The target is a SnoaL-like polyketide cyclase from Hapalosiphonaceae: MSNQNIMPILPEVTQKTIEDHYAAIHALDLDAWVATFAQDGQSYDPVGTPSIQGHAALTQFFQNMFGQFQNVEVTKESMFVVENQAAVKWAATGVTKSGRQFQCEGIDVFHINDSGKIQTLLAYWNPETLKKQLQS

The starting binder is a nanobody: QVQLVESGGGLVQAGGSLRLSCAASGIDVEDVDVAWYRQDPGKQRALVARIYASDRLEYDDSVKGRFTISRDNAKNTVHLQMNSLKPEDTAVYYCNALDYLINEEYWGQGTQVTVSS

The predicted pose of the binder on its target:
Amino acid sequence: MSNQNIMPILPEVTQKTIEDHYAAIHALDLDAWVATFAQDGQSYDPVGTPSIQGHAALTQFFQNMFGQFQNVEVTKESMFVVENQAAVKWAATGVTKSGRQFQCEGIDVFHINDSGKIQTLLAYWNPETLKKQLQS
Amino acid sequence: QVQLVESGGGLVQAGGSLRLSCAASGIDVEDVDVAWYRQDPGKQRALVARIYASDRLEYDDSVKGRFTISRDNAKNTVHLQMNSLKPEDTAVYYCNALDYLINEEYWGQGTQVTVSS
Repeated sequence: MSNQNIMPILPEVTQKTIEDHYAAIHALDLDAWVATFAQDGQSYDPVGTPSIQGHAALTQFFQNMFGQFQNVEVTKESMFVVENQAAVKWAATGVTKSGRQFQCEGIDVFHINDSGKIQTLLAYWNPETLKKQLQS
Repeated sequence: QVQLVESGGGLVQAGGSLRLSCAASGIDVEDVDVAWYRQDPGKQRALVARIYASDRLEYDDSVKGRFTISRDNAKNTVHLQMNSLKPEDTAVYYCNALDYLINEEYWGQGTQVTVSS
């Protein structure tokens, strides 16, 4: 007895998942961040690189990406939600453990599955701007 | 210019100890992953120990309980304390640093460790 006619999630659920995603980054909370993704969820970060697929790969990515930071602040400058999808313009500032400051910005595009988890994340940002700041 | 300079290698009797040091310049060791690798003749370099920027530690099974990796941020240096040394620990040991955000990897010149029976 399988029900394949599950209603699309409410836009409020989409928004909540996205808010939890960024809150976990602000808290540098690995477990909370990974939990916002579907078990088989994937992230392209940035777009143009191989996907980071599944909780094991996402865990490794978070440790590598954010392990260098003392703190990170992410501001959602705009968010547009349509049913189970959203686009977010974000800006981030932070400090590395040695005290070097950085700022970057980008657009994230989310597809949320019927369980309210991130199925696909597309992160549009240019790592060269971050690289130049960290190298100086 | 990033440089990693290893020191502390040498000849030691089995059961003895050595402390390897990796002095970094041009990067801050607290911002990167730093590891010790070993190389045996004719083989690829193999991980011995790593300290992640997150402070997580990783050890090869063969050295657990005998080797300790540590970071000294004030001196911008990473150490490998090698205790209870065995002849099979004989190898060239290399310091490696990886800055994940900028995808840059750096290697030192290596230091020879020789353990005699």

The site includes two helical stretches of the target, Gln60 to Gln68 and Glu128 to Gln135, along with Phe69 and a strand-and-loop segment from Thr96 to Arg100. At the start, the nanobody's CDR1 loop meets that segment, CDR2 lies by Gln63 and Gln68, and CDR3 spans both helical stretches. Numbering runs sequentially along each chain, with no antibody scheme. All structures and binding outcomes here are computed, not measured. Each mutant is compared with the working design, the best one so far.

What effect does Ala53 to Leu in CDR2 have? Predicted binding suffers, so Ala53 stays. The alanine rests against target Gln68 and hydrogen-bonds to Lys97 through its backbone. The leucine instead meets Lys131, Leu134 and Gln135 in a different pose, which suggests the original arrangement has no room for it.

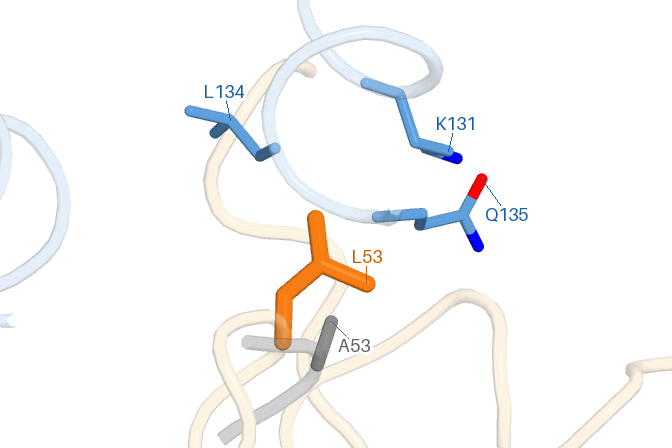
Ala53 to Leu, with the old binder laid onto the new pose, the old side chain gray, the new one orange, and target Lys131, Leu134 and Gln135 blue. Each close-up shows one of several predicted models, with close polar atoms joined by dashes; the discussion ignores those that don't recur across predictions.

If the binder carried Arg56 to Asn and Ile102 to Leu, would it bind more strongly? Yes, by prediction, and both are kept. In CDR2, Asn56 only grazes target Gln63, where arginine packs. In CDR3, Leu102 retains isoleucine's contacts with target Lys131 and Gln135. CDR1's hydrogen bonds also shift, and neither replacement can be credited alone.

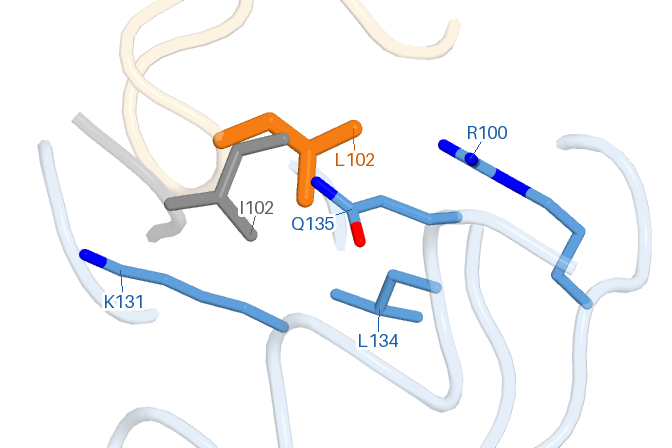
Ile102 to Leu, beside target Lys131, Leu134 and Gln135.

What is the outcome of Asp99 to Glu with Leu102 to His? Impaired predicted binding, so both are dropped. The longer Glu99 loses aspartate's hydrogen bond to target Gln68. His102 gains one to the backbone of target Lys131, but its CDR3 neighbour Leu101 comes away from Met65 and Gln68.

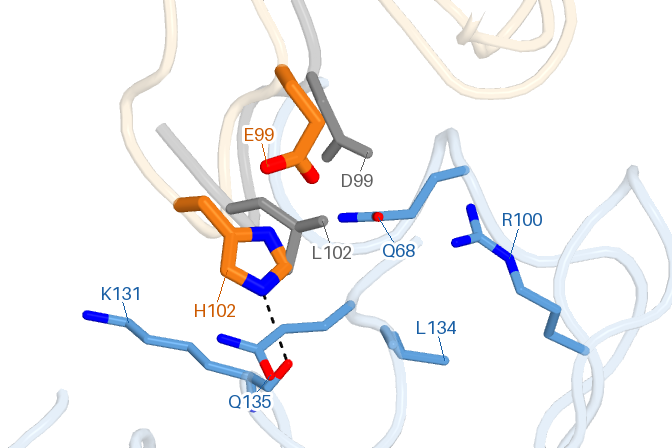
Leu102 to His and Asp99 to Glu, with target Gln68, Lys131, Leu134 and Gln135.

How do Asp31 to Tyr and Asp99 to Ile affect the design? Predicted binding suffers badly, and both aspartates stay. In CDR1, Asp31 hydrogen-bonds to target Gln68, Lys97 and Ser98 and forms a salt bridge with Arg100, while Asp99 bonds to target Gln68. Greasier side chains probably cannot sustain this polar network, though the mutant cannot be placed reliably enough to tell.

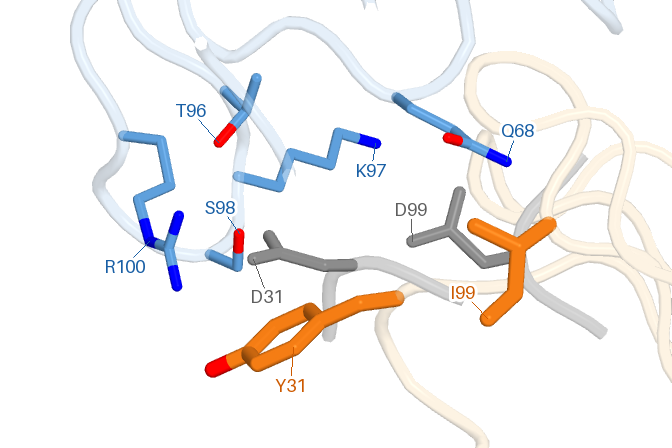
Asp31 to Tyr and Asp99 to Ile, with target Gln68, Thr96, Lys97, Ser98 and Arg100.

Would Asp28 to Ser with Leu101 to Pro strengthen binding? No, it is predicted to weaken greatly, and neither is kept. Ser28 loses CDR1's bond from Asp28 to target Ser98. Pro101 still touches target Met65 and Gln68 but falls short of Phe69 and Leu134, likely leaving this hydrophobic patch underfilled.

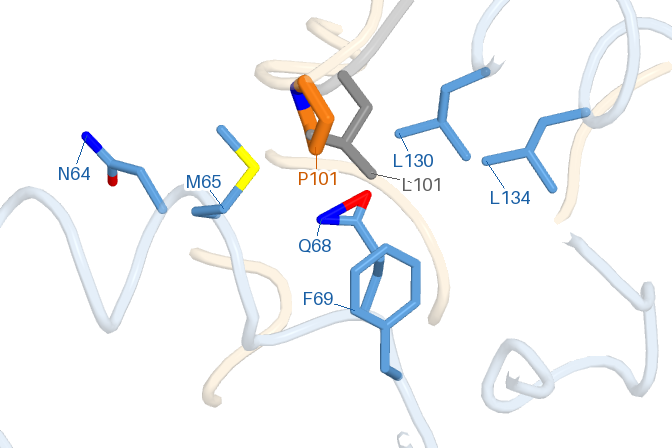
Leu101 to Pro, among target Met65, Gln68, Phe69, Leu130 and Leu134.

What comes of Asp99 to Asn with Asn103 to Glu? Improved predicted binding, and both join the working design. Asn99 preserves the hydrogen bond to target Gln68 without a charge. Asn103 has no steady partner, whereas Glu103 forms a salt bridge with target Lys131, a plausible contributor that is not tested alone.

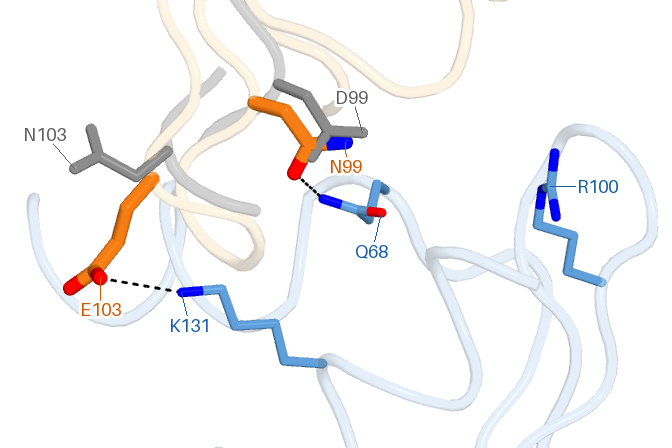
Asp99 to Asn and Asn103 to Glu, with target Gln68, Arg100 and Lys131.

What effect do Ser54 to Ala and Leu102 to Phe have? Predicted binding suffers heavily, so both are discarded. Ala54 loses CDR2's backbone hydrogen bond to target Gly67. Phe102 keeps leucine's contacts with target Lys131 and Leu134 but not Gln135, and the bond from Asn99 to target Gln68 also goes. Either replacement could be responsible.

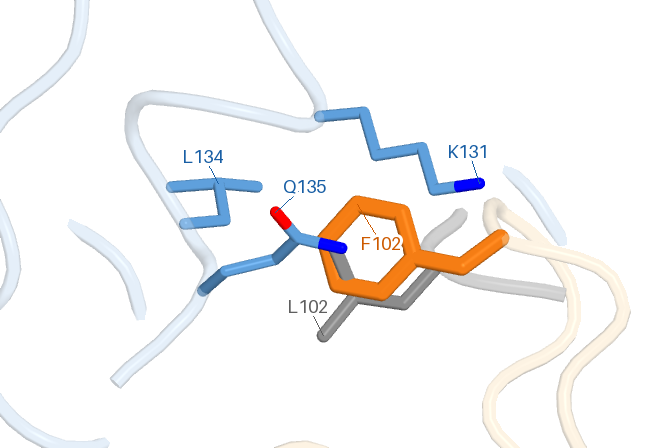
Leu102 to Phe, beside target Lys131, Leu134 and Gln135.

If the binder carried Glu30 to Pro and Leu101 to Ile, would binding get stronger? Yes, it is expected to, and both carry forward. In CDR1, Pro30 stays against target Lys97 but gives up glutamate's contacts with Ser98. Ile101 adds target Leu130 to leucine's partners, and binder Tyr100 now touches Met65. Fuller coverage of the hydrophobic patch may explain the gain.

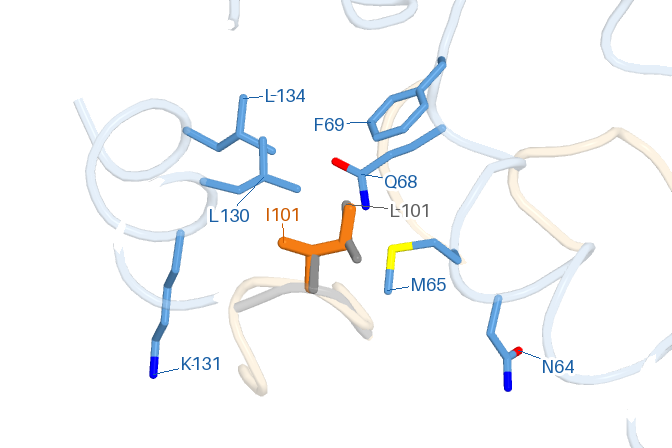
Leu101 to Ile, among target Met65, Gln68, Phe69, Leu130 and Leu134.

What is the result of Asp28 to Asn with Asp55 to Glu? Impaired predicted binding, so the working design stands. Residue 28 touches target Ser98 either way, and residue 55 in CDR2 only skims Lys97. At target Gln63, a hydrogen bond from Asn56 gives way to packing by Tyr52. These contacts do not clearly explain the decline.

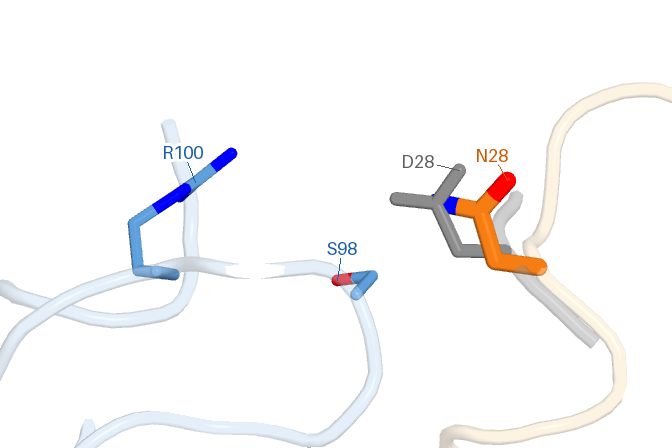
Asp28 to Asn, near target Ser98 and Arg100.

How does Asp33 to Asn in CDR1 affect the design? Predicted binding improves, and Asn33 is kept. The aspartate hardly reaches target Asn64, while the asparagine hydrogen-bonds to it. An amide can donate as well as accept a hydrogen bond, which may suit this partner enough to outweigh bonds lost to target Lys97 and Gln63.

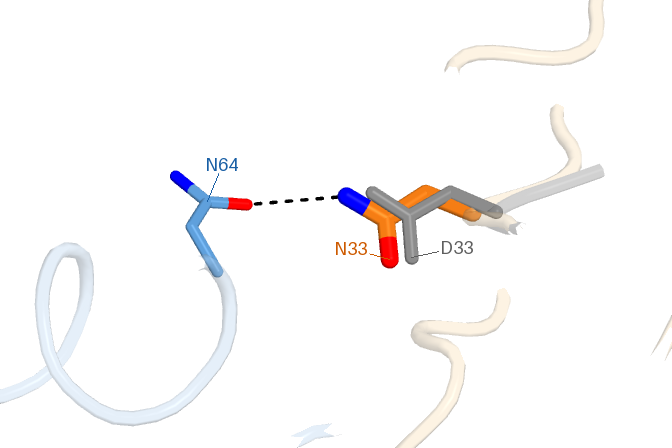
Asp33 to Asn, next to target Asn64.

Would Leu102 to Tyr make binding stronger? No, it is predicted to weaken sharply, so Leu102 remains. Tyrosine keeps the packing against target Lys131, Leu134 and Gln135 and even bonds to the backbone of the latter two. However, binder Asn99 loses its bond to Gln68, and Glu103 its salt bridge. Fitting the ring seems to disturb the rest of CDR3.

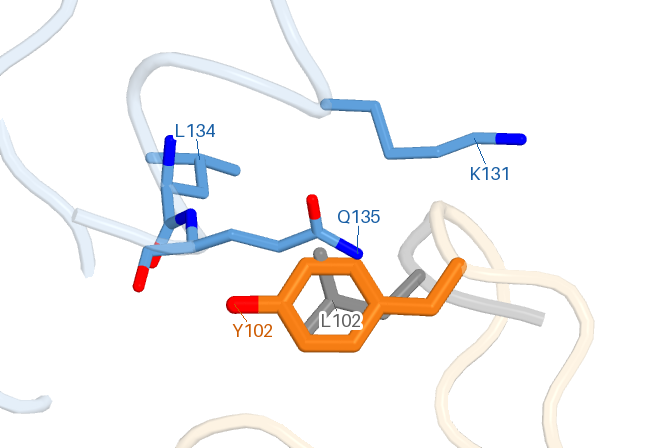
Leu102 to Tyr, beside target Lys131, Leu134 and Gln135.

What is the outcome of Ser54 to Arg with Tyr100 to Arg? Severely impaired predicted binding, and both are dropped. Arg54 keeps the backbone bond to target Gly67 and adds contact with Leu30. The binder's new Arg100 touches target Asn64 but loses Met65. Losing the aromatic ring or adding positive charge could each be costly.

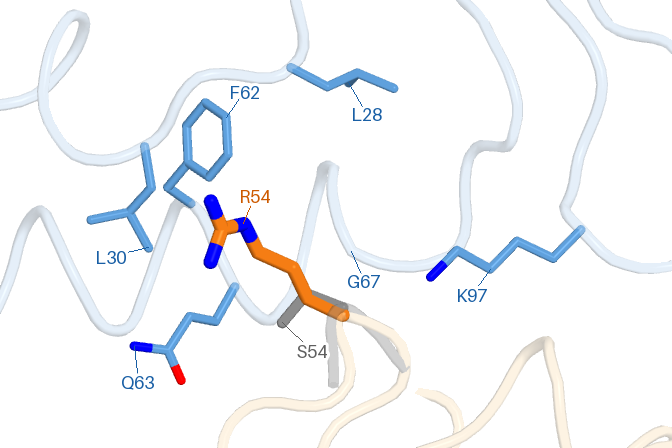
Ser54 to Arg, with target Leu30, Gln63, Gly67 and Lys97.

What does Glu58 to His in CDR2 do? Predicted binding is essentially unaltered, and Glu58 stays. Glutamate just brushes target Gln60 and histidine has no steady contact, so little seems to be at stake here.

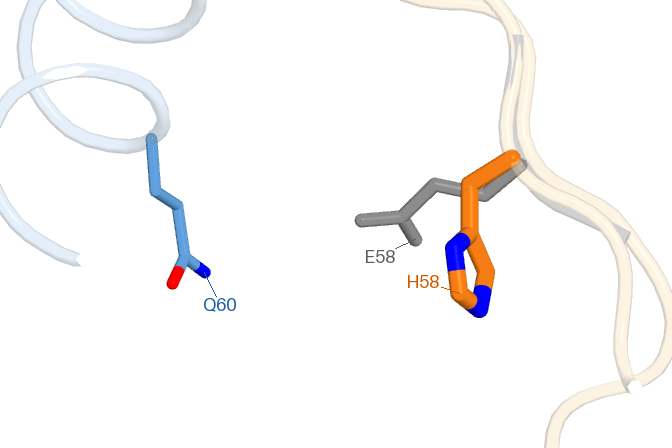
Glu58 to His, near target Gln60.

If the binder carried Val34 to Met and Tyr100 to Phe, would it bind more strongly? No, predicted binding stays about the same, and neither is adopted. Residue 34 in CDR1 makes no lasting target contact in either form. Phe100 keeps target Asn64 and Met65 and adds Phe61, suggesting that tyrosine's hydroxyl is dispensable.

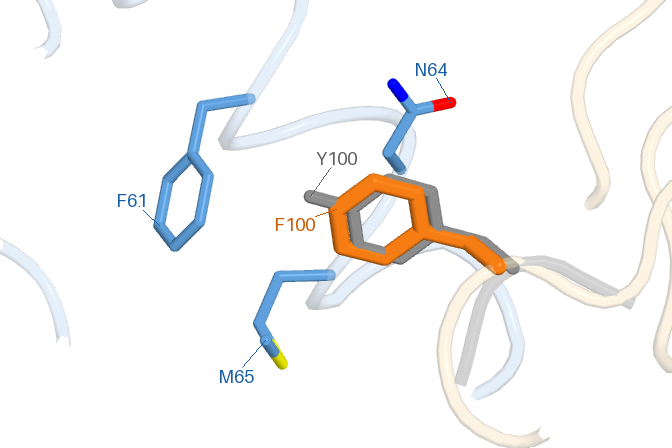
Tyr100 to Phe, with target Phe61, Asn64 and Met65.

What comes of Ser54 to Pro with Ile101 to Met? Greatly impaired predicted binding, so both are rejected. Pro54 touches target Gly67 but loses the backbone bond, perhaps because proline has no amide hydrogen. Met101 loses isoleucine's packing with target Gln68 and Phe69, and binder Ala53 and Asn99 lose hydrogen bonds too.

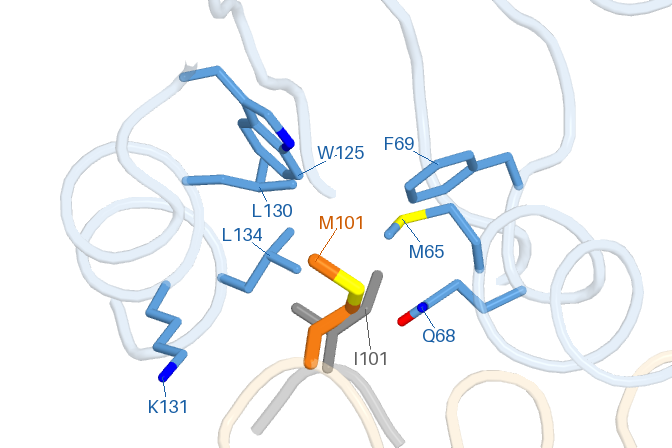
Ile101 to Met, among target Met65, Gln68, Phe69, Leu130 and Leu134.

What effect do Val29 to Phe and Tyr52 to Phe have? Predicted binding improves, and both enter the working design. Residue 29 has no steady target contact before or after. In CDR2, Phe52 still lies against target Gln60 and Gln63, without tyrosine's bond to Gln60, and Ala53 loses its contacts. Meanwhile binder Asp28 gains a salt bridge to target Arg100, Pro30 reaches Ser98, and Asp31 bonds to Thr96. CDR1 may be better seated, though which replacement helps is unresolved.

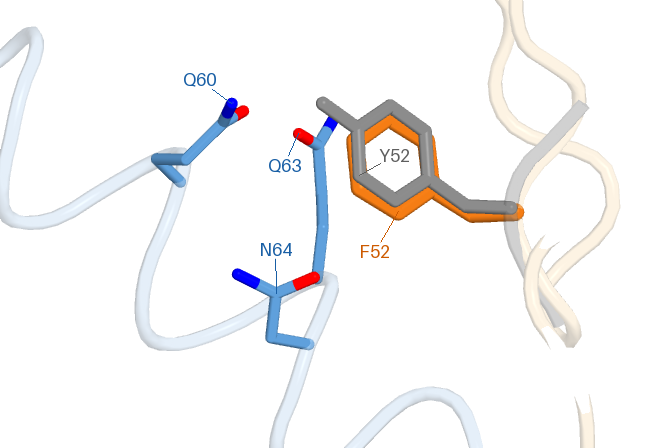
Tyr52 to Phe, with target Gln60, Gln63 and Asn64.

Would Leu102 to Gln strengthen binding? No, the prediction is about the same, so leucine stays. Glutamine keeps contact with target Gln135 and trades packing on Lys131 and Leu134 for a bond to the Lys131 backbone. A flexible polar side chain apparently serves about as well here.

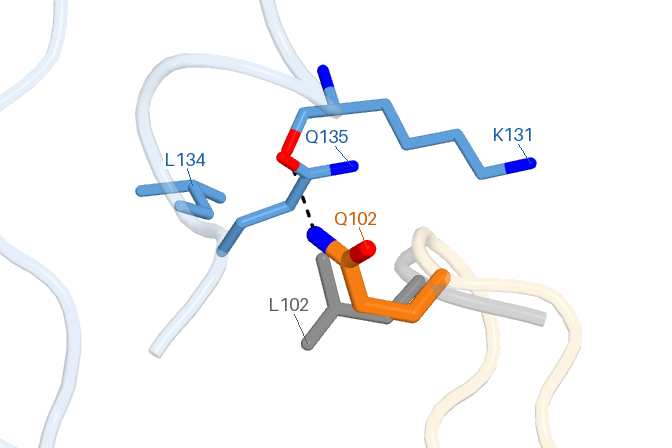
Leu102 to Gln, beside target Lys131, Leu134 and Gln135.

The best design overall is this one: QVQLVESGGGLVQAGGSLRLSCAASGIDFPDVNVAWYRQDPGKQRALVARIFASDNLEYDDSVKGRFTISRDNAKNTVHLQMNSLKPEDTAVYYCNALNYILEEEYWGQGTQVTVSS

It carries Val29 to Phe, Glu30 to Pro, Asp33 to Asn, Tyr52 to Phe, Arg56 to Asn, Asp99 to Asn, Leu101 to Ile, Ile102 to Leu and Asn103 to Glu. Its predicted binding is far better than the starting nanobody's, and its interface is modelled with confidence.

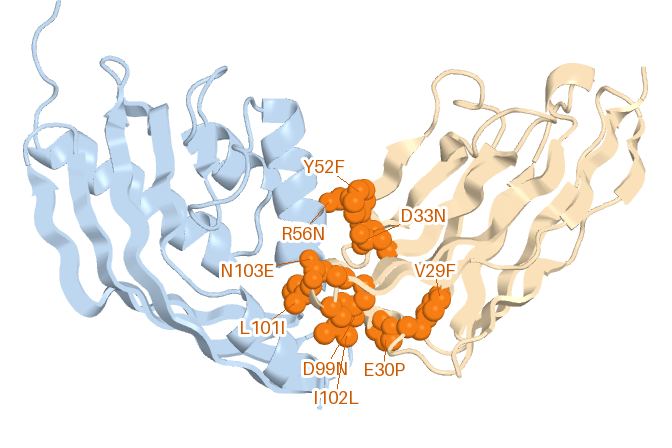
The final complex, with the target pale blue, the binder pale orange, and side chains that differ from the start as orange spheres.

Against this target, the predictions favor a hydrophobic center with polar contacts around it. In CDR3, that means a branched aliphatic residue such as Ile101 on target Met65, Phe69, Leu130 and Leu134, with an aromatic ring beside it at binder position 100. Around these sit a short polar Asn99 for target Gln68, leucine or glutamine at 102, and an acidic Glu103 for target Lys131. In CDR1, they favor Asp28 and Asp31 facing the target's Thr96 to Arg100 segment, and Asn33 facing Asn64. In CDR2, they favor a ring at 52, a small residue at 53, and Ser54 with its backbone bond to target Gly67.

The clearest things to avoid, each tested alone, are leucine at binder position 53 and tyrosine at 102. Paired replacements also cast doubt on other rings at 102, proline or methionine at 101, arginine at 100, and changes to Asp31 or Ser54. Every mutant that loses the hydrogen bond from position 99 to target Gln68 is predicted to bind worse, so judge any new contact by what it costs the rest of the interface.